Student: One glutamate, on a helix of a ThiS family protein from Candidatus Methanoperedenaceae, meets three side chains of our starting nanobody. Both chains are numbered sequentially, without antibody numbering.

The target is: MKVKINYDYSQQALLGKEDEVEVAENTTLGELLAQIDARIIEIGEKKNIDVSGLYMLRNEELGCIVAINKKPPENLLKYKLQNGDEIDIVFGFCGG

The nanobody starts as: QVQLVESGGGSVQAGGSLRLSCAASGQALRFATFGWFRQAPGKEREGVAALRVSDDTTYYADSVKGRFTVSLDNAKNTVYLQMNSLKPEDTALYYCAANYPVPGDYLSVSGYKYWGQGTQVTVSA

Tutor: That is target E31, contacted by binder F31 in CDR1 and by R52 and S54 in CDR2, while CDR3 lies farther along the helix. All structures and binding outcomes here are computed, not measured.

Student: What about replacing the binder's R with T at position 30 and P with N at position 101?

Tutor: The mutant ranks about level, so the start remains the incumbent. T30, like R30, packs and hydrogen-bonds with target E60. P101 rests on target Q35, whereas N101 hydrogen-bonds to Q35 and the E22 and A24 backbone, and touches V23. The extra bonds bring no net gain.

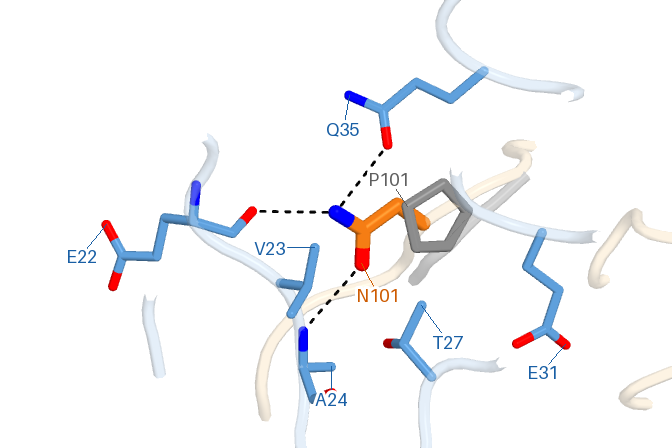
P to N at position 101, old side chain gray and new orange, with target E22, V23, A24 and Q35 in blue. In every panel, a dashed line is a polar contact in that particular model; the text follows the consensus of the predictions, so the two can differ.

Student: F to L at position 31, S to P at 54, and Y to E at 106?

Tutor: It ranks far lower, with no reliable pose from which to read new contacts. The incumbent's F31 lies against target G30, E31, A34, L57, E60 and L77, a patch leucine may underfill. Proline also lacks the hydroxyl that S54 offers target E31.

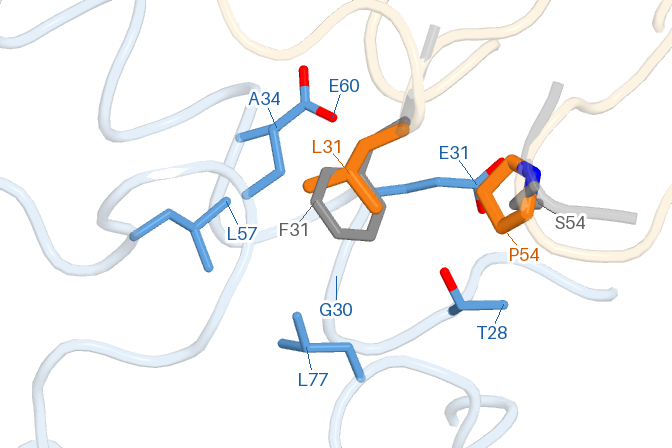
F to L at position 31 and S to P at 54, near target E31, L57 and L77.

Student: R to M at position 30, R to G at 52, and G to A at 104?

Tutor: These are predicted to destabilize the complex severely, leaving its arrangement uncertain. Binder R52 forms a salt bridge with target E31 and hydrogen-bonds to the N26 backbone, which a glycine cannot replicate. Methionine also gives up R30's side-chain bond to target E60.

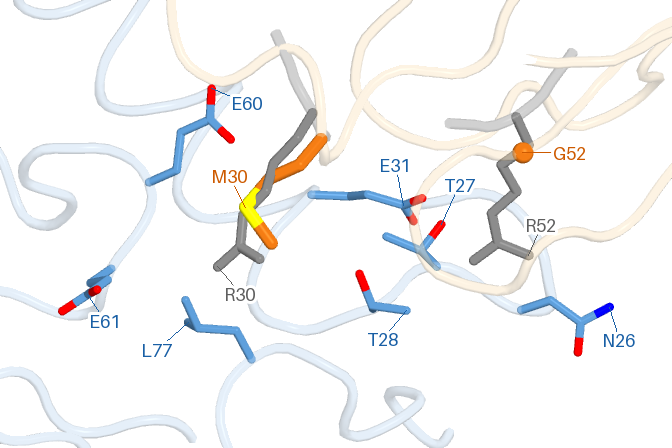
R to M at position 30 and R to G at 52, near target N26, E31 and E60.

Student: F to L at position 31 with G to N at 104?

Tutor: Binding is predicted to be greatly impaired, and no trustworthy pose emerges. Binder G104 only grazes target A24, so I suspect the lost ring, though replacing glycine could also strain CDR3.

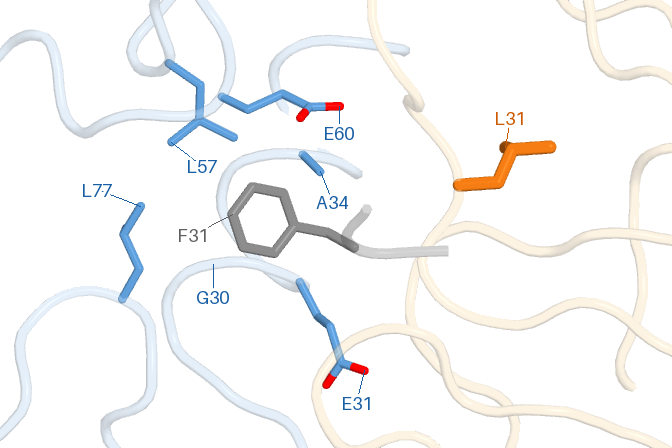
F to L at position 31, overlaid on the incumbent's pose near target A34, L57 and L77.

Student: F to L at position 31, Y to D at 100, and Y to W at 114?

Tutor: This ranks far lower, without a dependable pose. Besides shrinking F31, it trades binder Y100's packing on target A34, Q35 and A38 for a small negative group near an acidic surface. Y114's hydroxyl, bonded to target E42, also disappears.

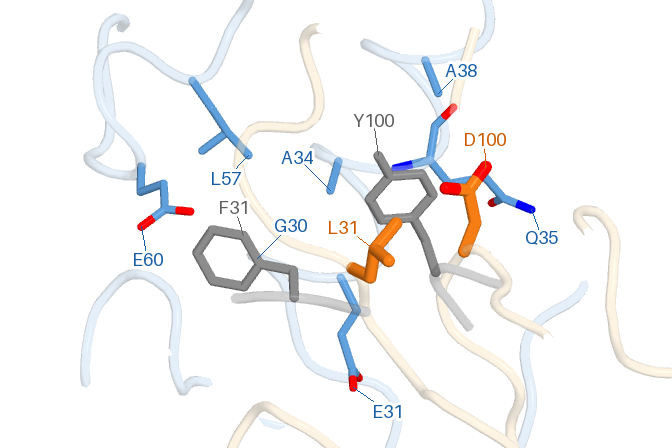
F to L at position 31 and Y to D at 100, overlaid on the incumbent's pose near target A34, Q35 and A38.

Student: F to Q at position 31 and Y to H at 114?

Tutor: The pair is predicted to destabilize the complex greatly, and placement is unclear. Polar glutamine probably suits target L57 and L77 poorly, and histidine may fall short of target E42.

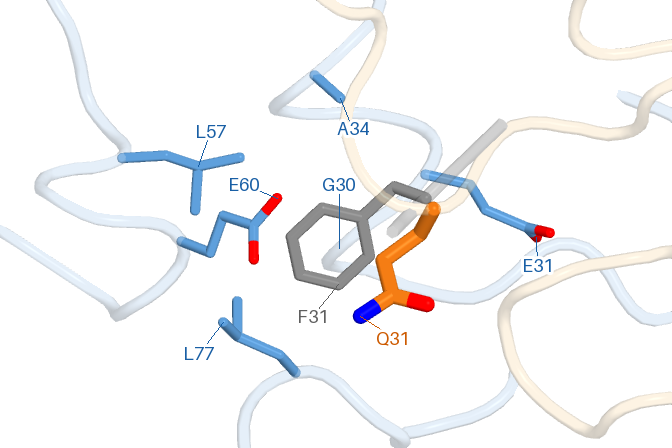
F to Q at position 31, overlaid on the incumbent's pose near target L57 and L77.

Student: R to K at position 30, F to H at 31, and P to I at 103?

Tutor: It ranks far below the incumbent, with no convincing pose. Lysine keeps the charge near target E60, and binder P103 hardly meets the target. Histidine's smaller, more polar ring may be a poor substitute for F31.

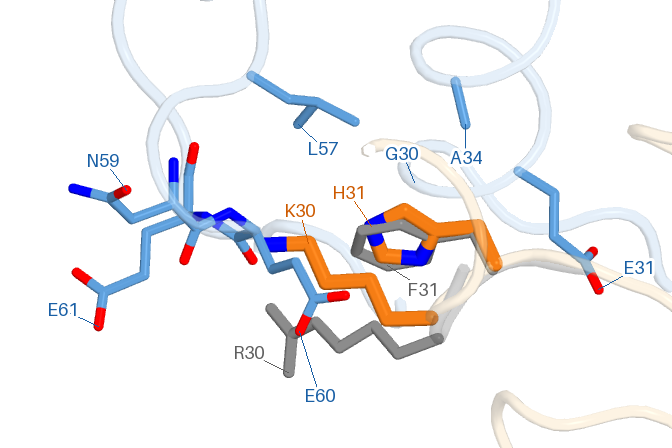
R to K at position 30 and F to H at 31, overlaid on the incumbent's pose near target L57 and E60.

Student: R to I at position 30, F to V at 31, and R to M at 52?

Tutor: They are predicted to impair binding severely, and the pose is unresolved. Two positive charges facing target E60 and E31 vanish along with the ring, so the blame cannot be divided.

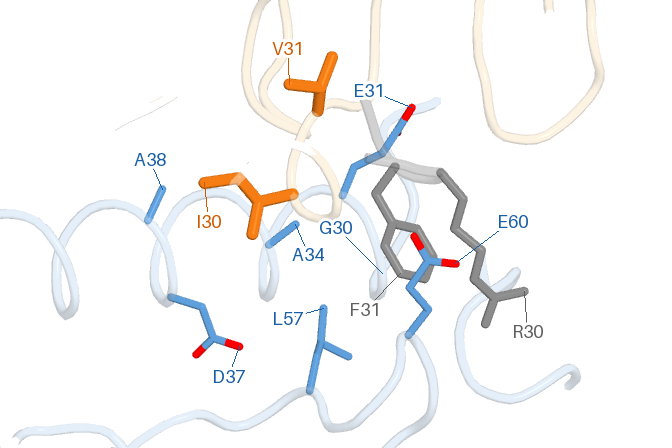
R to I at position 30 and F to V at 31, overlaid on the incumbent's pose near target E31, L57 and E60.

Student: L to F at position 29 and R to I at 52?

Tutor: The mutant ranks far lower and lacks a credible pose, even with F31 intact. Binder L29 bonds to target E60 through its backbone, which phenylalanine could also do. That points tentatively to R52's lost salt bridge.

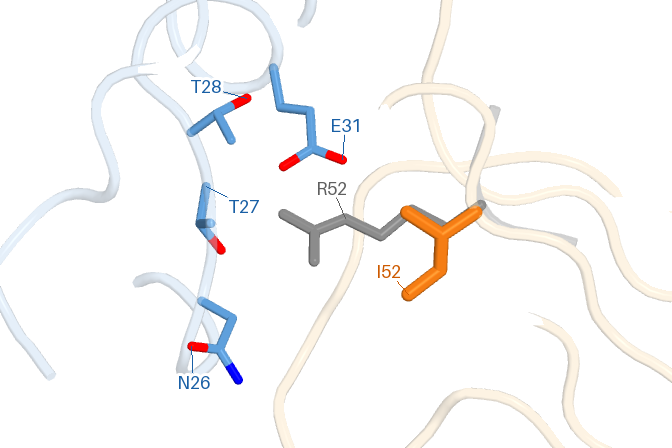
R to I at position 52, overlaid on the incumbent's pose near target N26 and E31.

Student: A to V at position 28 and Y to R at 100?

Tutor: A large destabilization of the complex is predicted, with no settled pose. Arginine may cover target A34 and A38 less well than tyrosine does. Alternatively, valine may crowd target L57 and E60, which binder A28 just brushes.

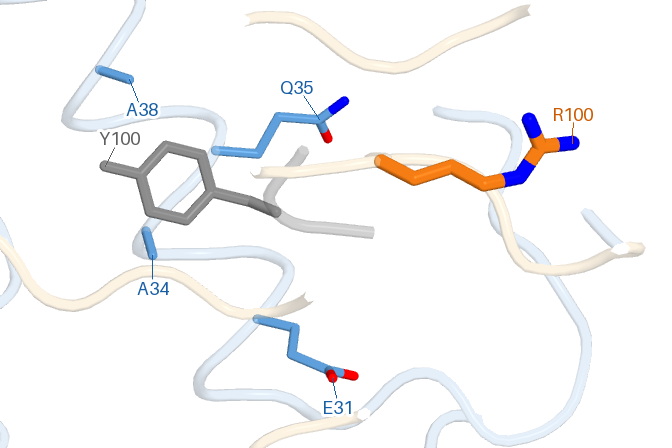
Y to R at position 100, overlaid on the incumbent's pose near target A34, Q35 and A38.

Student: F to V at position 31 and Y to K at 106?

Tutor: This ranks much lower, and its placement is unreliable. Binder Y106 only skims target E25, so the likelier cause is valine being too short to span F31's patch.

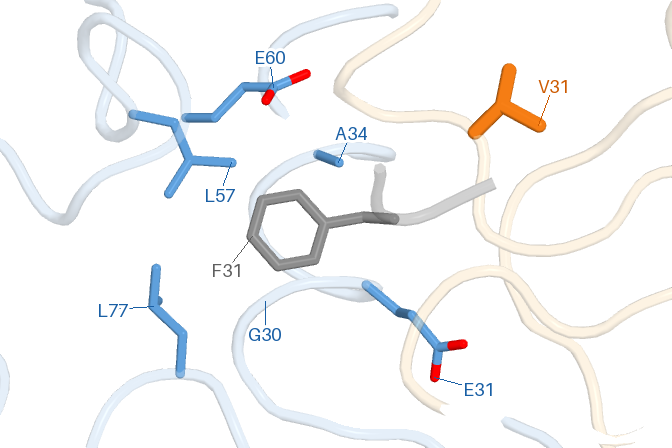
F to V at position 31, overlaid on the incumbent's pose near target G30, L57 and L77.

Student: R to N at position 30, F to I at 31, and Y to M at 114?

Tutor: Predicted binding is badly impaired, with no firm pose. Isoleucine is hydrophobic but branched, so flatness may matter against target G30 and A34. The bonds of binder R30 and Y114 to target glutamates are also at stake.

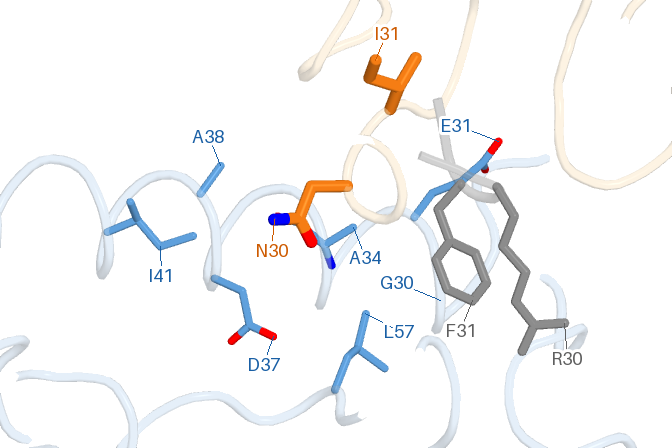
R to N at position 30 and F to I at 31, overlaid on the incumbent's pose near target G30, A34 and L57.

Student: S to K at position 54 and Y to I at 114?

Tutor: It ranks far lower, and no pose is secure. Lysine's charge might suit target E31, but its length may not fit where serine sits. Isoleucine, meanwhile, cannot hydrogen-bond to target E42.

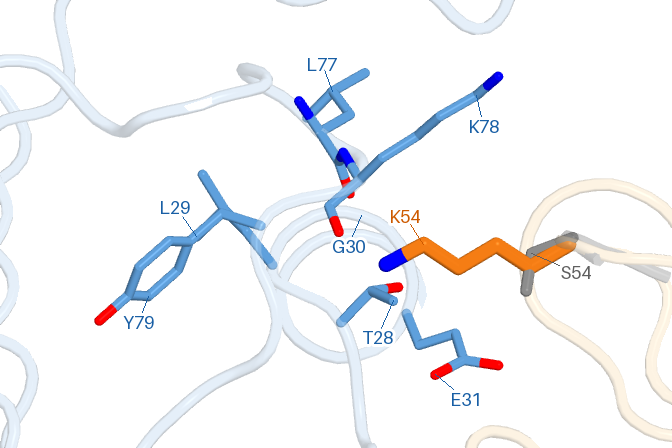
S to K at position 54, overlaid on the incumbent's pose near target T28, E31 and K78.

Student: L to K at position 29, Y to K at 100, and Y to F at 114?

Tutor: Together they are predicted to destabilize the complex greatly, leaving the pose in doubt. Binder Y100's ring and Y114's hydroxyl both go. Positive charge apparently does not guarantee a fit on this acidic target.

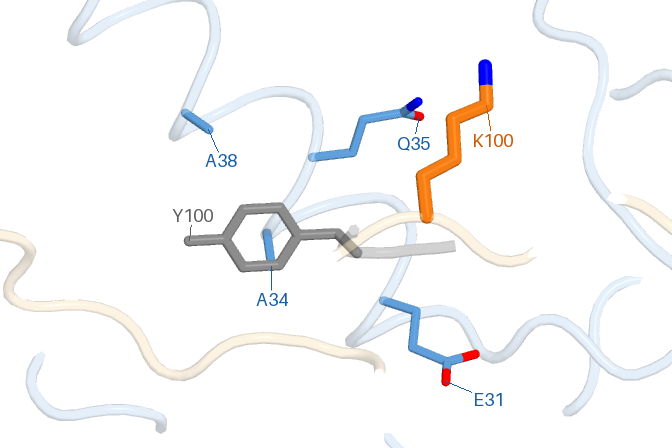
Y to K at position 100, overlaid on the incumbent's pose near target A34, Q35 and A38.

Student: P to S at position 103 and Y to W at 106?

Tutor: This ranks higher and becomes the incumbent. Where P103 grazed target A24, S103 hydrogen-bonds to the E22 backbone and packs against E22 and V23. W106, like the tyrosine, stays peripheral. Binder V102 gains contacts with target V23 and A24, and Y100's backbone bonds to Q35. Removing proline may let CDR3 settle against this strand, although binder R52's packing on N26 and Y114's bond to E42 are lost.

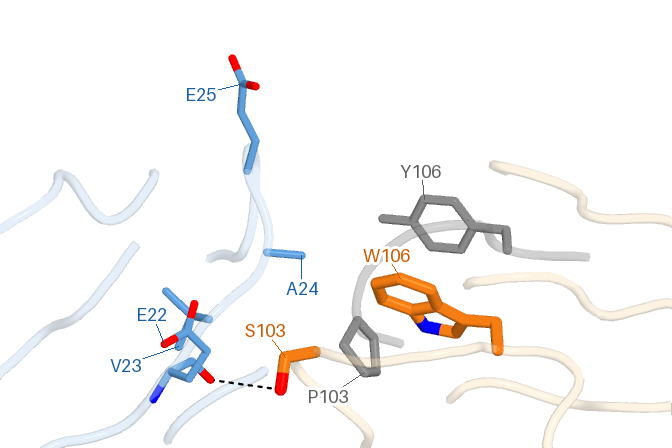
P to S at position 103 and Y to W at 106, near target E22, V23, A24 and E25.

Student: S to V at position 54, P to V at 101, and W to Y at 106?

Tutor: These are predicted to improve binding greatly, giving a new incumbent. P101 hardly reached target Q35, but V101 packs against V23, T27, E31 and Q35. Its backbone, which unlike proline's has an amide hydrogen, also bonds to Q35. That plausibly drives the gain, though no mutant isolates it. V54 keeps serine's packing on target E31 without the hydrogen bond, and Y106 is marginal. Binder Q27 now meets target I41 and Y114 regains E42, while the recent V102 and Y100 gains lapse.

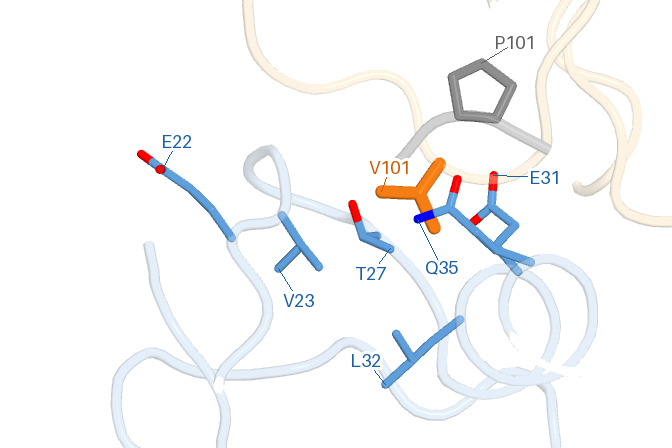
P to V at position 101, near target V23, T27, E31 and Q35.

Student: R to K at position 30, Y to W at 100, and S to G at 103?

Tutor: The mutant ranks lower, so the incumbent stays. K30 loses arginine's bond to the target E60 backbone. W100 covers the same target residues as tyrosine and adds a backbone bond to Q35, while position 103, by now only lightly engaged, slips off E22. Binder V102 gains contacts, but V101 loses target V23 and T27, and Q27 loses I41. The loop may have shifted at valine 101's expense.

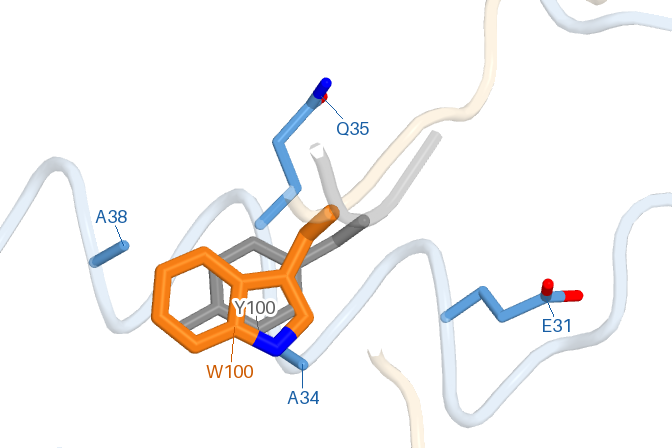
Y to W at position 100, near target A34, Q35 and A38.

Student: Which design is best overall?

Tutor: The one carrying S to V at position 54, P to V at 101, and P to S at 103. It ranks far above the start, with moderate confidence in its predicted interface.

Its sequence is: QVQLVESGGGSVQAGGSLRLSCAASGQALRFATFGWFRQAPGKEREGVAALRVVDDTTYYADSVKGRFTVSLDNAKNTVYLQMNSLKPEDTALYYCAANYVVSGDYLSVSGYKYWGQGTQVTVSA

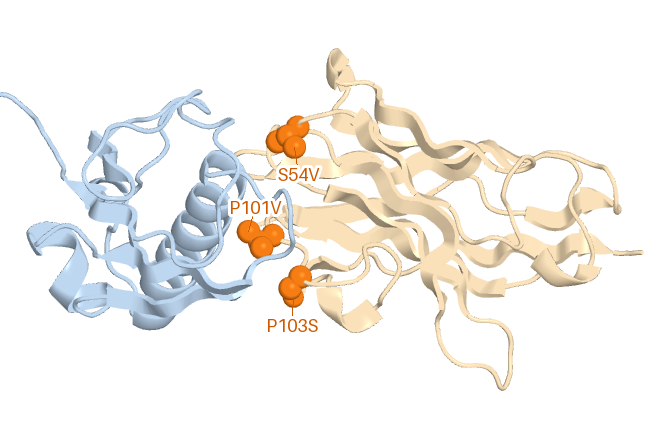
The final complex, target pale blue and binder pale orange, with side chains that differ from the start as orange spheres.

Student: What does this target want from a binder?

Tutor: The predictions favor a flat, hydrophobic ring at binder position 31, against target G30, A34, L57 and L77, and tyrosine at 100, over A34, Q35 and A38. They favor arginine at 52 for target E31, compact side chains at 54 and 101, and serine over proline at 103. At the edges, the backbone of binder residues 29 and 30 holds target E60, while K113 and Y114 engage E42.

They argue against shrinking F31 or making it polar, putting charge at 100, or removing R52's charge. Because replacements always came in groups, each of these preferences is an inference.